Editing an antibody Fv against a DUF2267 domain-containing protein

The target, a DUF2267 domain-containing protein from Methylobacterium: MSETDPSADRAATIERLSERLSGFVQGIGMSGADAREIIDRVIASDPQAGDGDLMAKARTWMLIALG

The starting Fv: VH: QVQLQQSGPGLVKPSQTLSLTCGISGDSISASLAFWNWLRQSPSRGLEWLGRTFYFGEWGNDYAVSMKSRITINPDTSRNQFSLQLNSVTPEDTAVYYCARYGLIRGGGSTERIAVWGRGTLVTVSS VL: QSVLTQPPSASGTPGQRVTISCSGSSSNINVLGVNWYQQVPGKPPKLLIYYDNKRPSGVSDRFSGSKSGTSASLAISGLQSEDEADYYCEAYDDSIDSYVFGGGTKLTVL

The predicted pose of the binder on its target:
């Protein structure tokens, strides 16, 4: 039923990456809402990337957004 | 309250090095969540970001790609300041130079985005 | 030629609402969003809006930001004479690894 819903896949990816990045996000003092927004934009920027590449990019973009 | 005080010469000859210093009061240069930026503004090119320094367990730098070959930004923790050095200047480097503190600050149980700019220093590159 | 394009001027009368546009591309406006700055002549820029539509503490809710596609907009409601200033948009551009600014919009309050 929900097997063909690409928005559910994206939401799951956002949650998975958010959980994996939670220590970093807490360490830089960013809110969970802002972090999720950045993760969402990172996924959109490289839809073919694996989780490792997305996480590295997300950490970089989070520092850029603060600075 | 964070305040920034800029100093440095207002006139530099072509091919020399432009050097500016930004002093910090009301904050520590090694504060977490802080980014210490240099920017400039000229009539011909508008506002430009040059680079930054920051401390996350160790010191890091980011420089604009167009500036990487000529720019150095250094923290000085003993004087609570950071510097800009721009090598091999030309008249196109004439601008008002700003230092700026970006990032987050914690107060009263909340985290707040801040951006505090120095007053600016006009640097003219001319023989 | 700025990477982000703004109209060079805008005007309004006290009490009106004005908007200032910022046109970019998917390599900048769609990366980390848009910041907006107010610059009064002789003073440094002051941050008004970050992440497209958020206000730092101390910034009036008369200022609001929005984004659609590769364009961003700053709106100023209840226009006041002290709003006369230059306004700049800013975004991070992933293609050149740098923060980029618009060319600025001079707002005149008539």
């Amino acid at each position: 039923m929900s097997e063909t819903d690409p928005s559910a896949d994206r939401a799951a990816t956002i949650e998975r990456l958010s959980e994996r990045l939670s220590g970093f996000v807490q360490g830089i003092g960013m809110s969970g809402a802002d972090a999720r927004e950045i993760i969402d934009r990172v996924i959109a920027s490289d839809p073919q990337a694996g989780d490792g590449d997305l996480m590295a990019k997300a950490r970089t973009w989070m520092l850029i957004a603060l600075g | 309250q964070v305040q920034l005080q800029q100093s440095g010469p207002g006139l530099v000859k072509p091919s020399q090095t432009l050097s500016l210093t930004c002093g910090i009061s009301g904050d520590s240069i090694s504060a977490s969540l802080a980014f210490w930026n240099w920017l400039r503004q000229s009539p011909s090119r508008g506002l430009e970001w040059l680079g930054r320094t920051f401390y996350f367990g160790e010191w890091g730098n980011d420089y604009a790609v167009s500036m990487k070959s000529r720019i150095t930004i250094n923290p000085d923790t003993s004087r609570n300041q950071f510097s800009l050095q721009l090598n091999s200047v030309t008249p196109e480097d004439t601008a008002v130079y700003y230092c700026a503190r970006y990032g987050l600050i914690r107060g009263g149980g909340s985290t707040e985005r801040i951006a505090v700019w120095g007053r600016g220093t006009l640097v003219t590159v001319s023989s | 030629q700025s990477v982000l394009t703004q109209p060079p001027s805008a005007s309004g009368t006290p009490g009106q609402r004005v908007t200032i546009s910022c046109s970019g591309s998917s390599s900048n406006i769609n990366v980390l969003g848009v910041n907006w700055y107010q610059q009064v002549p002789g003073k440094p820029p002051k941050l008004l809006i970050y992440y497209d539509n958020k206000r730092p503490s101390g910034v009036s809710d008369r200022f609001s930001g929005s984004k659609s596609g590769t364009s961003a907009s700053l709106a100023i409601s209840g226009l006041q004479s002290e709003d006369e200033a230059d306004y700049y948009c800013e975004a991070y551009d992933d293609s050149i690894d740098s923060y980029v600014f618009g060319g600025g919009t001079k707002l005149t309050v008539l």

The site is mostly helical. Target W61, L63, I64, A65 and L66 form a hydrophobic stretch leading to G67, the last residue shown. I28 and I38 add nonpolar surface, and D34 and R41 add charge. VH initially meets I28 and the chain's end, while VL covers W61, I64, A65 and the area from D34 to R41.

Binder residues are marked VH or VL and numbered sequentially along each chain, rather than by an antibody scheme; unmarked residues are the target's. Every structure and binding outcome here is computed, not measured. Each round edits the running best, initially the starting Fv, and is compared with it.

Problem 1. Is the interaction with the target likely to be reinforced by VL L32E?

Solution. No, it is likely undermined, and severely. This CDR-L1 leucine nestles against target I38, W61, I64 and A65, whereas the glutamate variant cannot be placed reliably. Burying a carboxylate among those nonpolar groups probably costs too much. The edit is dropped.

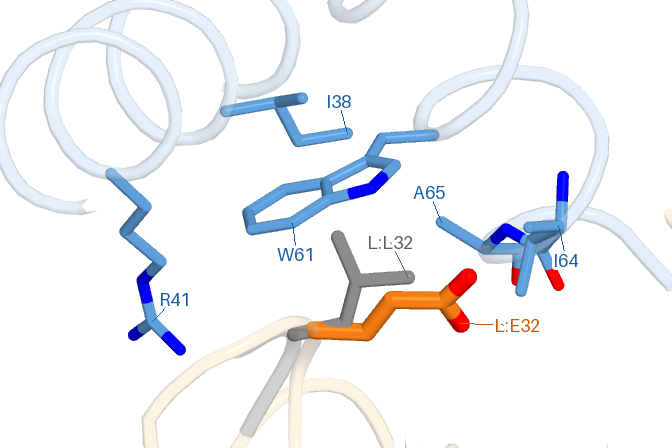
VL L32E laid onto the earlier pose near target I38, R41, W61, I64 and A65, with the old side chain gray, the new one orange and target residues blue. Only one of the repeated predictions is pictured each time, with dashes for its possible hydrogen bonds; a bond that most other predictions lack is treated as absent in the text.

Problem 2. Does VH F35Q reduce the binder's predicted affinity for the target?

Solution. Yes, it reduces it. The CDR-H1 phenylalanine lies against target L63, L66 and G67; with glutamine, the model settles on no dependable arrangement. A flexible, polar amide seems a poor substitute for a flat hydrophobic ring. Phenylalanine stays.

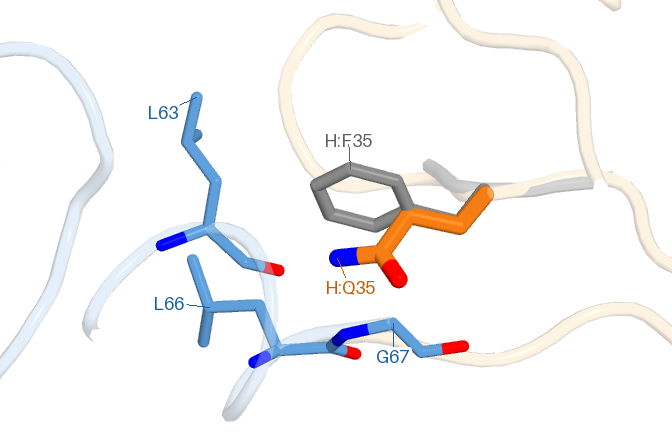
VH F35Q laid onto the earlier pose, with target L63, L66 and G67.

Problem 3. Say what VH L104V does to the modelled interaction with the target.

Solution. It tightens the interaction. In CDR-H3, leucine rests on target G29 and L66, while valine only grazes I28 and L66. However, VH R52 now packs against G67 and hydrogen-bonds to its backbone. Perhaps the shorter side chain lets the chain's end seat better. This variant becomes the running best.

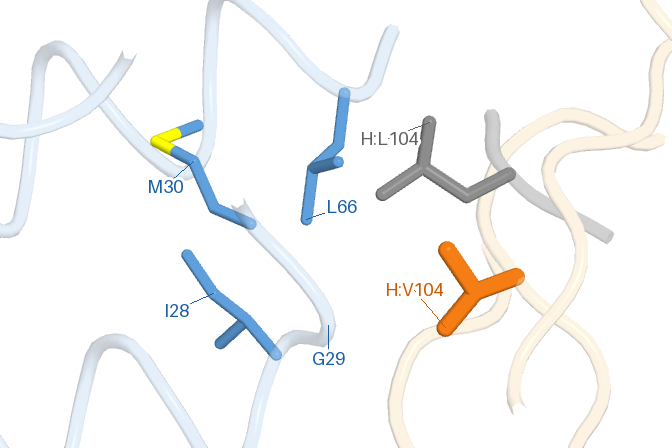
VH L104V with target I28, G29, M30 and L66.

Problem 4. Is the interaction likely to be reinforced by VL Y92R?

Solution. No, it is likely undermined. The CDR-L3 tyrosine leans on target I64, which arginine hardly reaches. Elsewhere, VH N37 and VH R106 lose backbone hydrogen bonds to G67 and G27, and VH T111 leaves G29. Replacing a ring with a charge beside I64 may unsettle the wider fit. Tyrosine is retained.

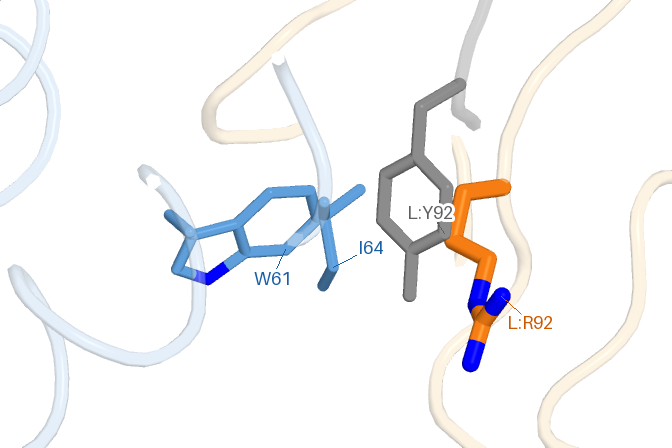
VL Y92R with target W61 and I64.

Problem 5. Does VH R106Y reduce predicted affinity?

Solution. No, it leaves it about as is. This CDR-H3 arginine packs against target G27 and hydrogen-bonds to its backbone. Tyrosine gives up the packing but keeps a hydrogen bond there, which may be enough in this setting. The running best is unchanged.

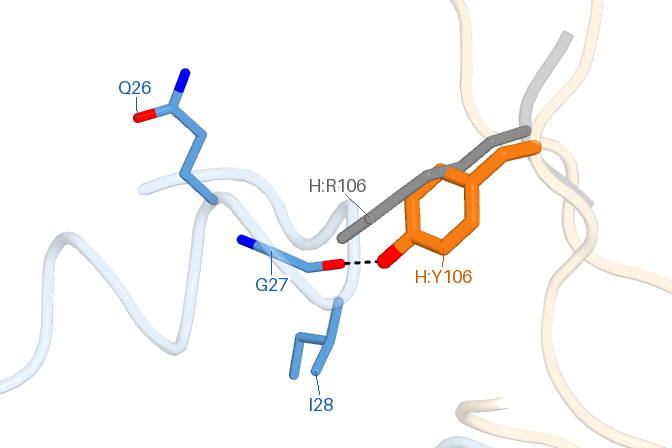
VH R106Y with target Q26, G27 and I28.

Problem 6. Say what VH F56Y does to the modelled interaction.

Solution. It tightens the interaction. In the running best, this CDR-H2 phenylalanine contacts target F24. Tyrosine keeps that contact and also reaches L63, although VL Y51 slips off E37. The broader packing plausibly accounts for the gain, and the edit is carried forward.

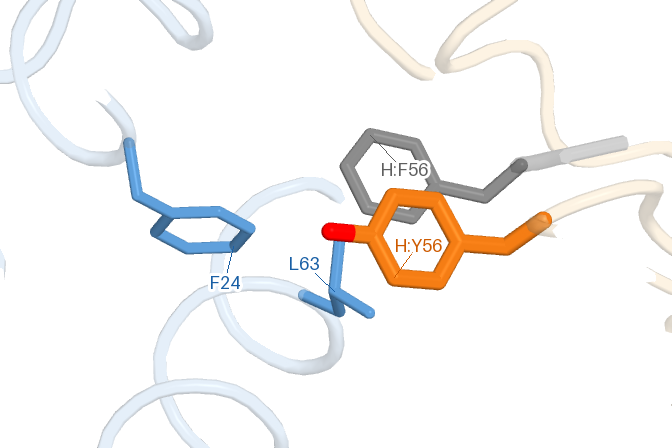
VH F56Y with target F24 and L63.

Problem 7. Is the interaction likely to be reinforced by VL L32V together with VL Y92V?

Solution. No, it is likely undermined. VL V32 holds target W61, I64 and A65 but misses I38, while VL V92 still meets I64. VL Y51 also loses I38, and hydrogen bonds from VH R52 to G67 and VL N30 to R41 disappear. In their place, VL D52 forms a salt bridge with R41 and VH R106 bonds to the Q26 backbone. The smaller side chains may fill the site less well, but their effects cannot be separated. Neither is kept.

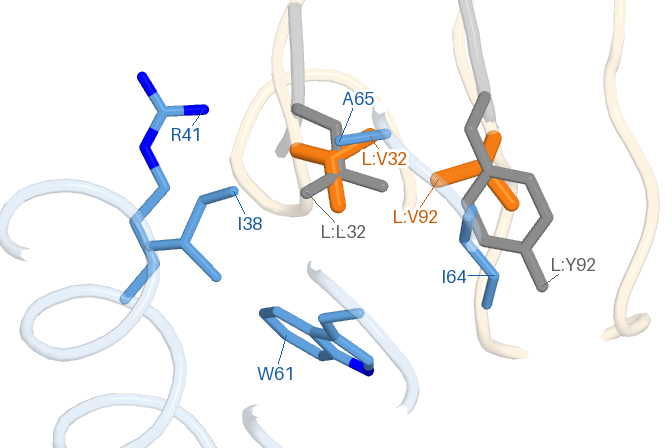
VL L32V and VL Y92V with target I38, R41, W61, I64 and A65.

Problem 8. Does VH Y56D combined with VH Y102F reduce predicted affinity?

Solution. No, it raises it. VH position 56 trades packing on target F24 and L63 for a salt bridge with R59. In CDR-H3, VH F102 lies against G67 as tyrosine did, and VH R113 gains a hydrogen bond to the L66 backbone. Pairing opposite charges and removing a hydroxyl could each help, but neither edit is tested alone. Both enter the running best.

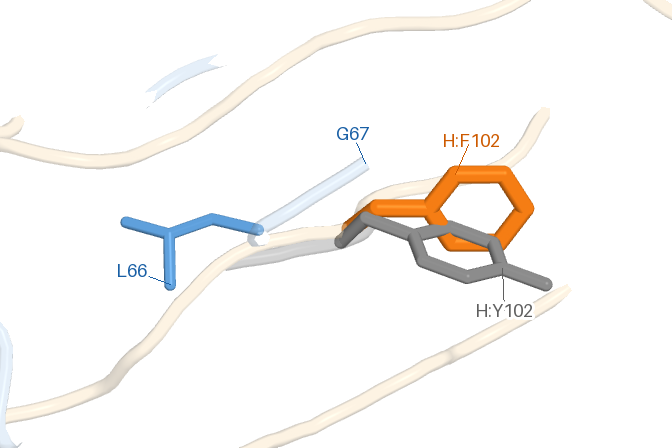
VH Y102F with target L66 and G67.

Problem 9. Say what VH G103R does to the modelled interaction.

Solution. It loosens the interaction greatly. This CDR-H3 glycine forms a backbone-to-backbone hydrogen bond with target L66, and the arginine variant has no trustworthy placement. So close an approach probably leaves little room for a side chain, or needs a backbone shape that favors glycine. The edit is discarded.

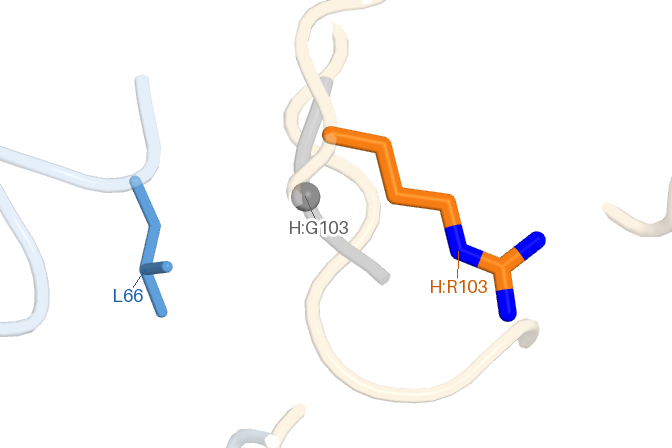
VH G103R with target L66.

Problem 10. Is the interaction likely to be reinforced by VH V104T?

Solution. No, it is likely undermined, by a wide margin. Both side chains only brush target I28 and L66, so the contacts do not explain the loss. Threonine has valine's shape with a hydroxyl replacing a methyl, and that polarity may be unwelcome beside these hydrophobic residues. Valine stays.

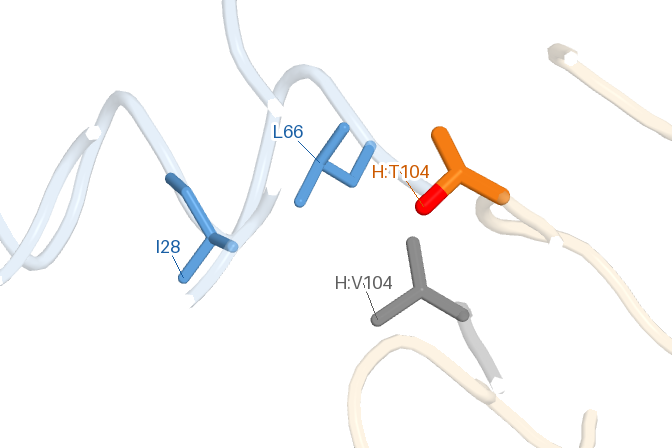
VH V104T with target I28 and L66.

Problem 11. Does VH F35Y reduce predicted affinity?

Solution. Yes, it reduces it sharply. Tyrosine keeps target L66 and G67 but loses L63. VH N37 and VH R52 both lose their hydrogen bonds to G67, and VH L33 leaves I28. New contacts, VH V104 on L66, VL Y51 to the A65 backbone and VL D52 with R41, do not compensate. Together with glutamine in round 2, this suggests the position tolerates polar groups poorly. The running best stands.

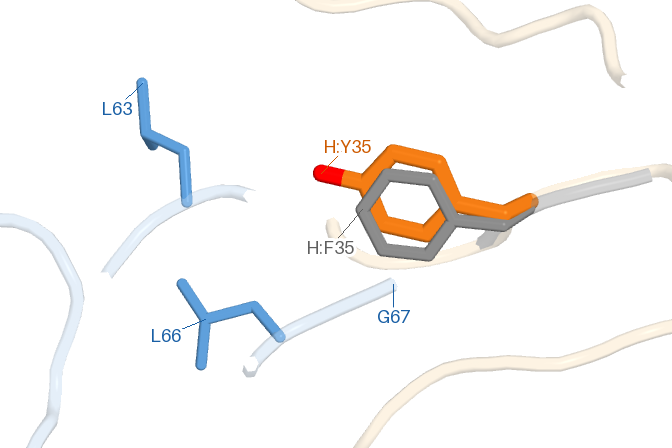
VH F35Y with target L63, L66 and G67, the old binder laid onto the new pose.

Problem 12. Say what VH G103R together with VH R106Y does to the modelled interaction.

Solution. It loosens the interaction greatly. VH R103 merely skims target L66, without glycine's hydrogen bond, and VH Y106 shifts from G27 to G29, M30 and L66. VH F54 and VH V104 gain packing on L63 and L66. Meanwhile, VH N37 and VH R113 lose their bonds to G67 and A65, and VH T111 leaves G29. VH G103R alone gives a large predicted loss in round 9, and the tyrosine does not rescue it. Both are dropped.

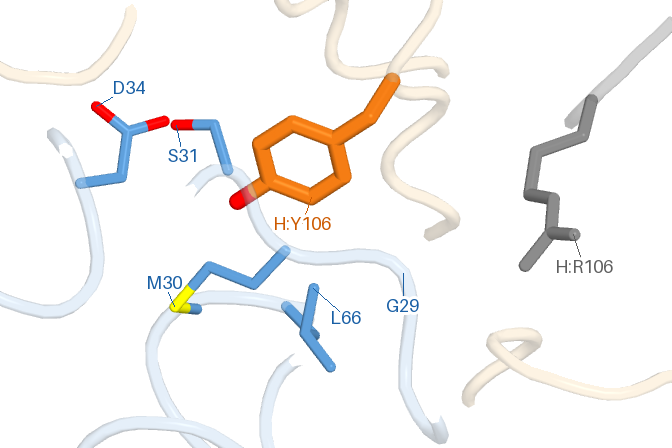
VH R106Y with target G29, M30, S31, D34 and L66, the old binder laid onto the new pose.

Problem 13. Is the interaction likely to be reinforced by VH R106Y alone, on the present running best?

Solution. No, it is likely undermined, and heavily. Arginine's packing and hydrogen bond at target G27 vanish, and tyrosine finds no lasting contact. VH R52 gains a bond to the L63 backbone, while VL Y51 loses I38. The same edit is neutral in round 5, where tyrosine still bonds to G27, so its effect appears to depend on the intervening edits at VH positions 56 and 102. Arginine is retained.

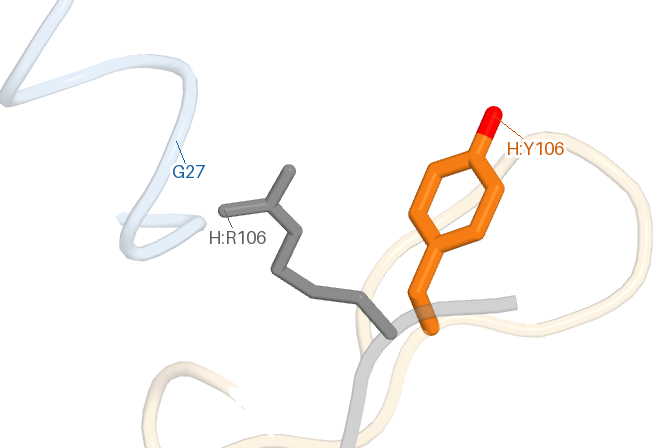
VH R106Y with target G27.

Problem 14. Does VH N37P reduce predicted affinity?

Solution. Yes, it reduces it substantially. The CDR-H1 asparagine hydrogen-bonds to the backbone of target G67. Proline makes no consistent contact, and VH R52 stops packing on G67. Proline cannot donate a hydrogen bond and may also distort the local backbone. The edit is not kept.

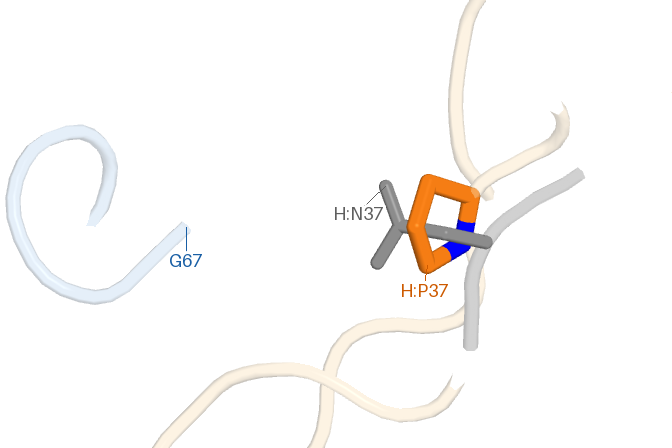
VH N37P with target G67.

Problem 15. Say what VH V104A does to the modelled interaction.

Solution. It loosens the interaction. Valine's light touch on target I28 and L66 is lost with alanine, though VH R52 gains a bond to the L63 backbone. Across this position's variants, leucine seems too long, alanine too small and threonine too polar. Valine remains.

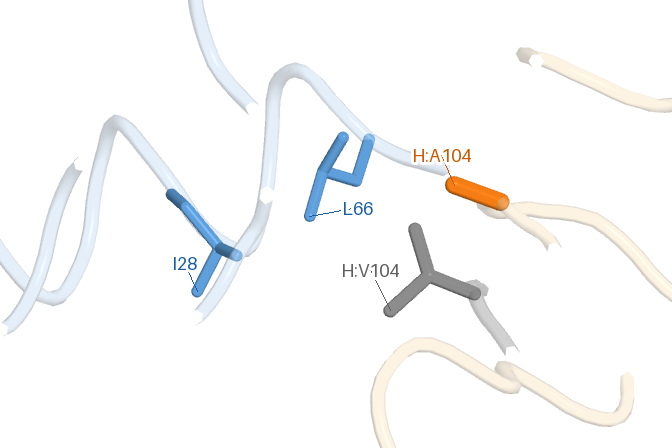
VH V104A with target I28 and L66.

Problem 16. Is the interaction likely to be reinforced by VH R52V?

Solution. No, it is likely undermined to a large degree. The CDR-H2 arginine both packs against target G67 and hydrogen-bonds to its backbone, whereas valine scarcely reaches it. Losing the side chain's length and its hydrogen-bond donors probably explains the drop. Arginine stays.

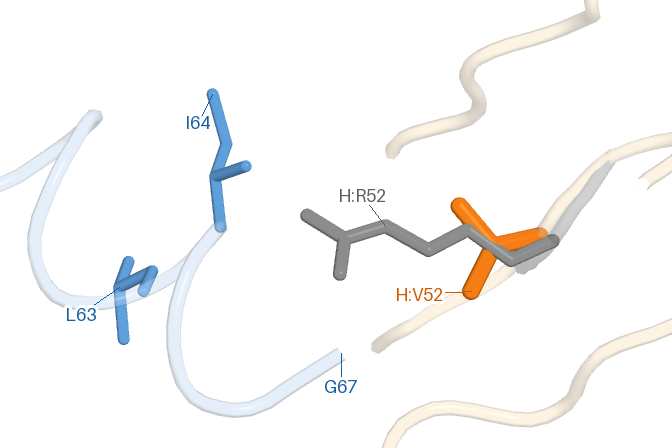
VH R52V with target L63, I64 and G67.

Problem 17. Does VH G103Q reduce predicted affinity?

Solution. Yes, it reduces it steeply. Glycine bonds to the backbone of target L66, but the glutamine variant yields no convincing complex. Glutamine is uncharged, so arginine's charge is unlikely to be the whole explanation for round 9. The edit is set aside.

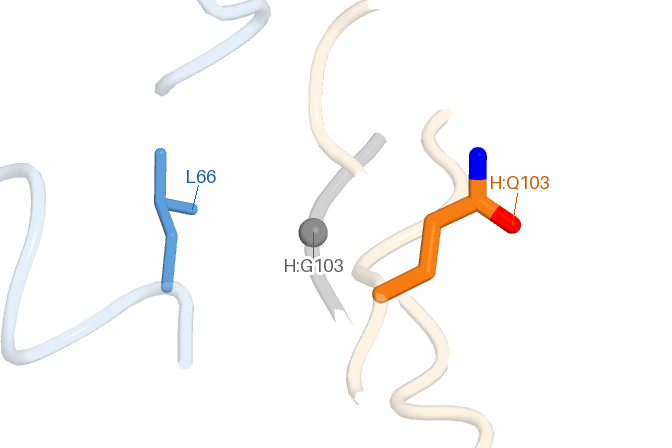
VH G103Q with target L66.

Problem 18. Say what VH G103L does to the modelled interaction.

Solution. It loosens the interaction greatly. In place of glycine's backbone pairing with target L66, the model again offers no reliable placement. Charged, polar and hydrophobic replacements all fare poorly, pointing to limited space or backbone geometry. Glycine is kept.

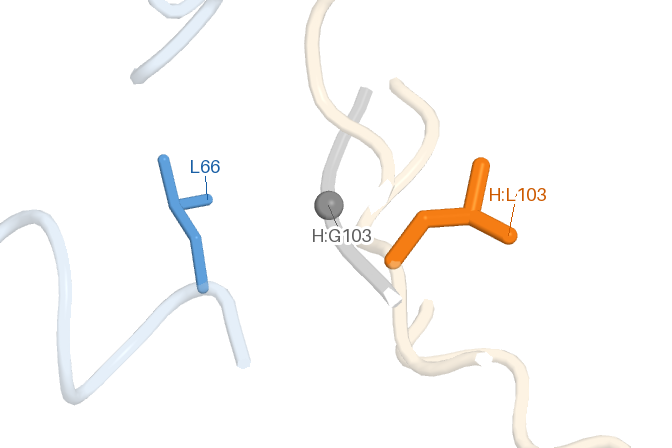
VH G103L with target L66.

The overall best comes from round 8 and carries VH F56D, VH Y102F and VH L104V, with VL unchanged. Its predicted binding is far better than the starting Fv's, though confidence in the modelled interface is only moderate.

The final Fv: VH: QVQLQQSGPGLVKPSQTLSLTCGISGDSISASLAFWNWLRQSPSRGLEWLGRTFYDGEWGNDYAVSMKSRITINPDTSRNQFSLQLNSVTPEDTAVYYCARFGVIRGGGSTERIAVWGRGTLVTVSS VL: QSVLTQPPSASGTPGQRVTISCSGSSSNINVLGVNWYQQVPGKPPKLLIYYDNKRPSGVSDRFSGSKSGTSASLAISGLQSEDEADYYCEAYDDSIDSYVFGGGTKLTVL

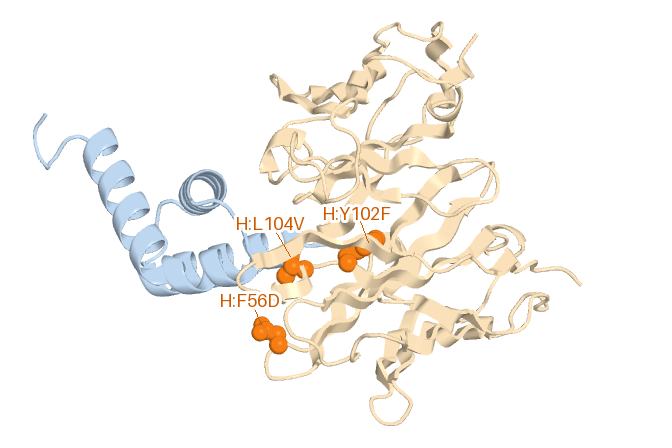
The whole final complex, with the target pale blue, the binder pale orange and the side chains that differ from the start as orange spheres.

The predictions favor a binder that grips the target's backbone from I64 to G67. VH N37 and VH R52 supply hydrogen bonds to G67, glycine at VH 103 pairs with L66, VH R113 bonds to A65 and L66, and VL Y99 bonds to I64, though those last two binder residues are untested.

Around that grip, they favor closely fitted hydrophobic side chains: phenylalanine at VH 35 against L63 and L66, valine at VH 104 near I28, leucine at VL 32 between I38 and W61, and tyrosine at VL 92 on I64. Arginine at VH 106 is the more dependable partner for G27. Aspartate at VH 56, facing R59, and phenylalanine at VH 102 are supported as a pair.

The predictions argue against added polarity or charge at those hydrophobic contacts, bulky side chains at VH 103, and edits that remove the hydrogen-bond donors around G67.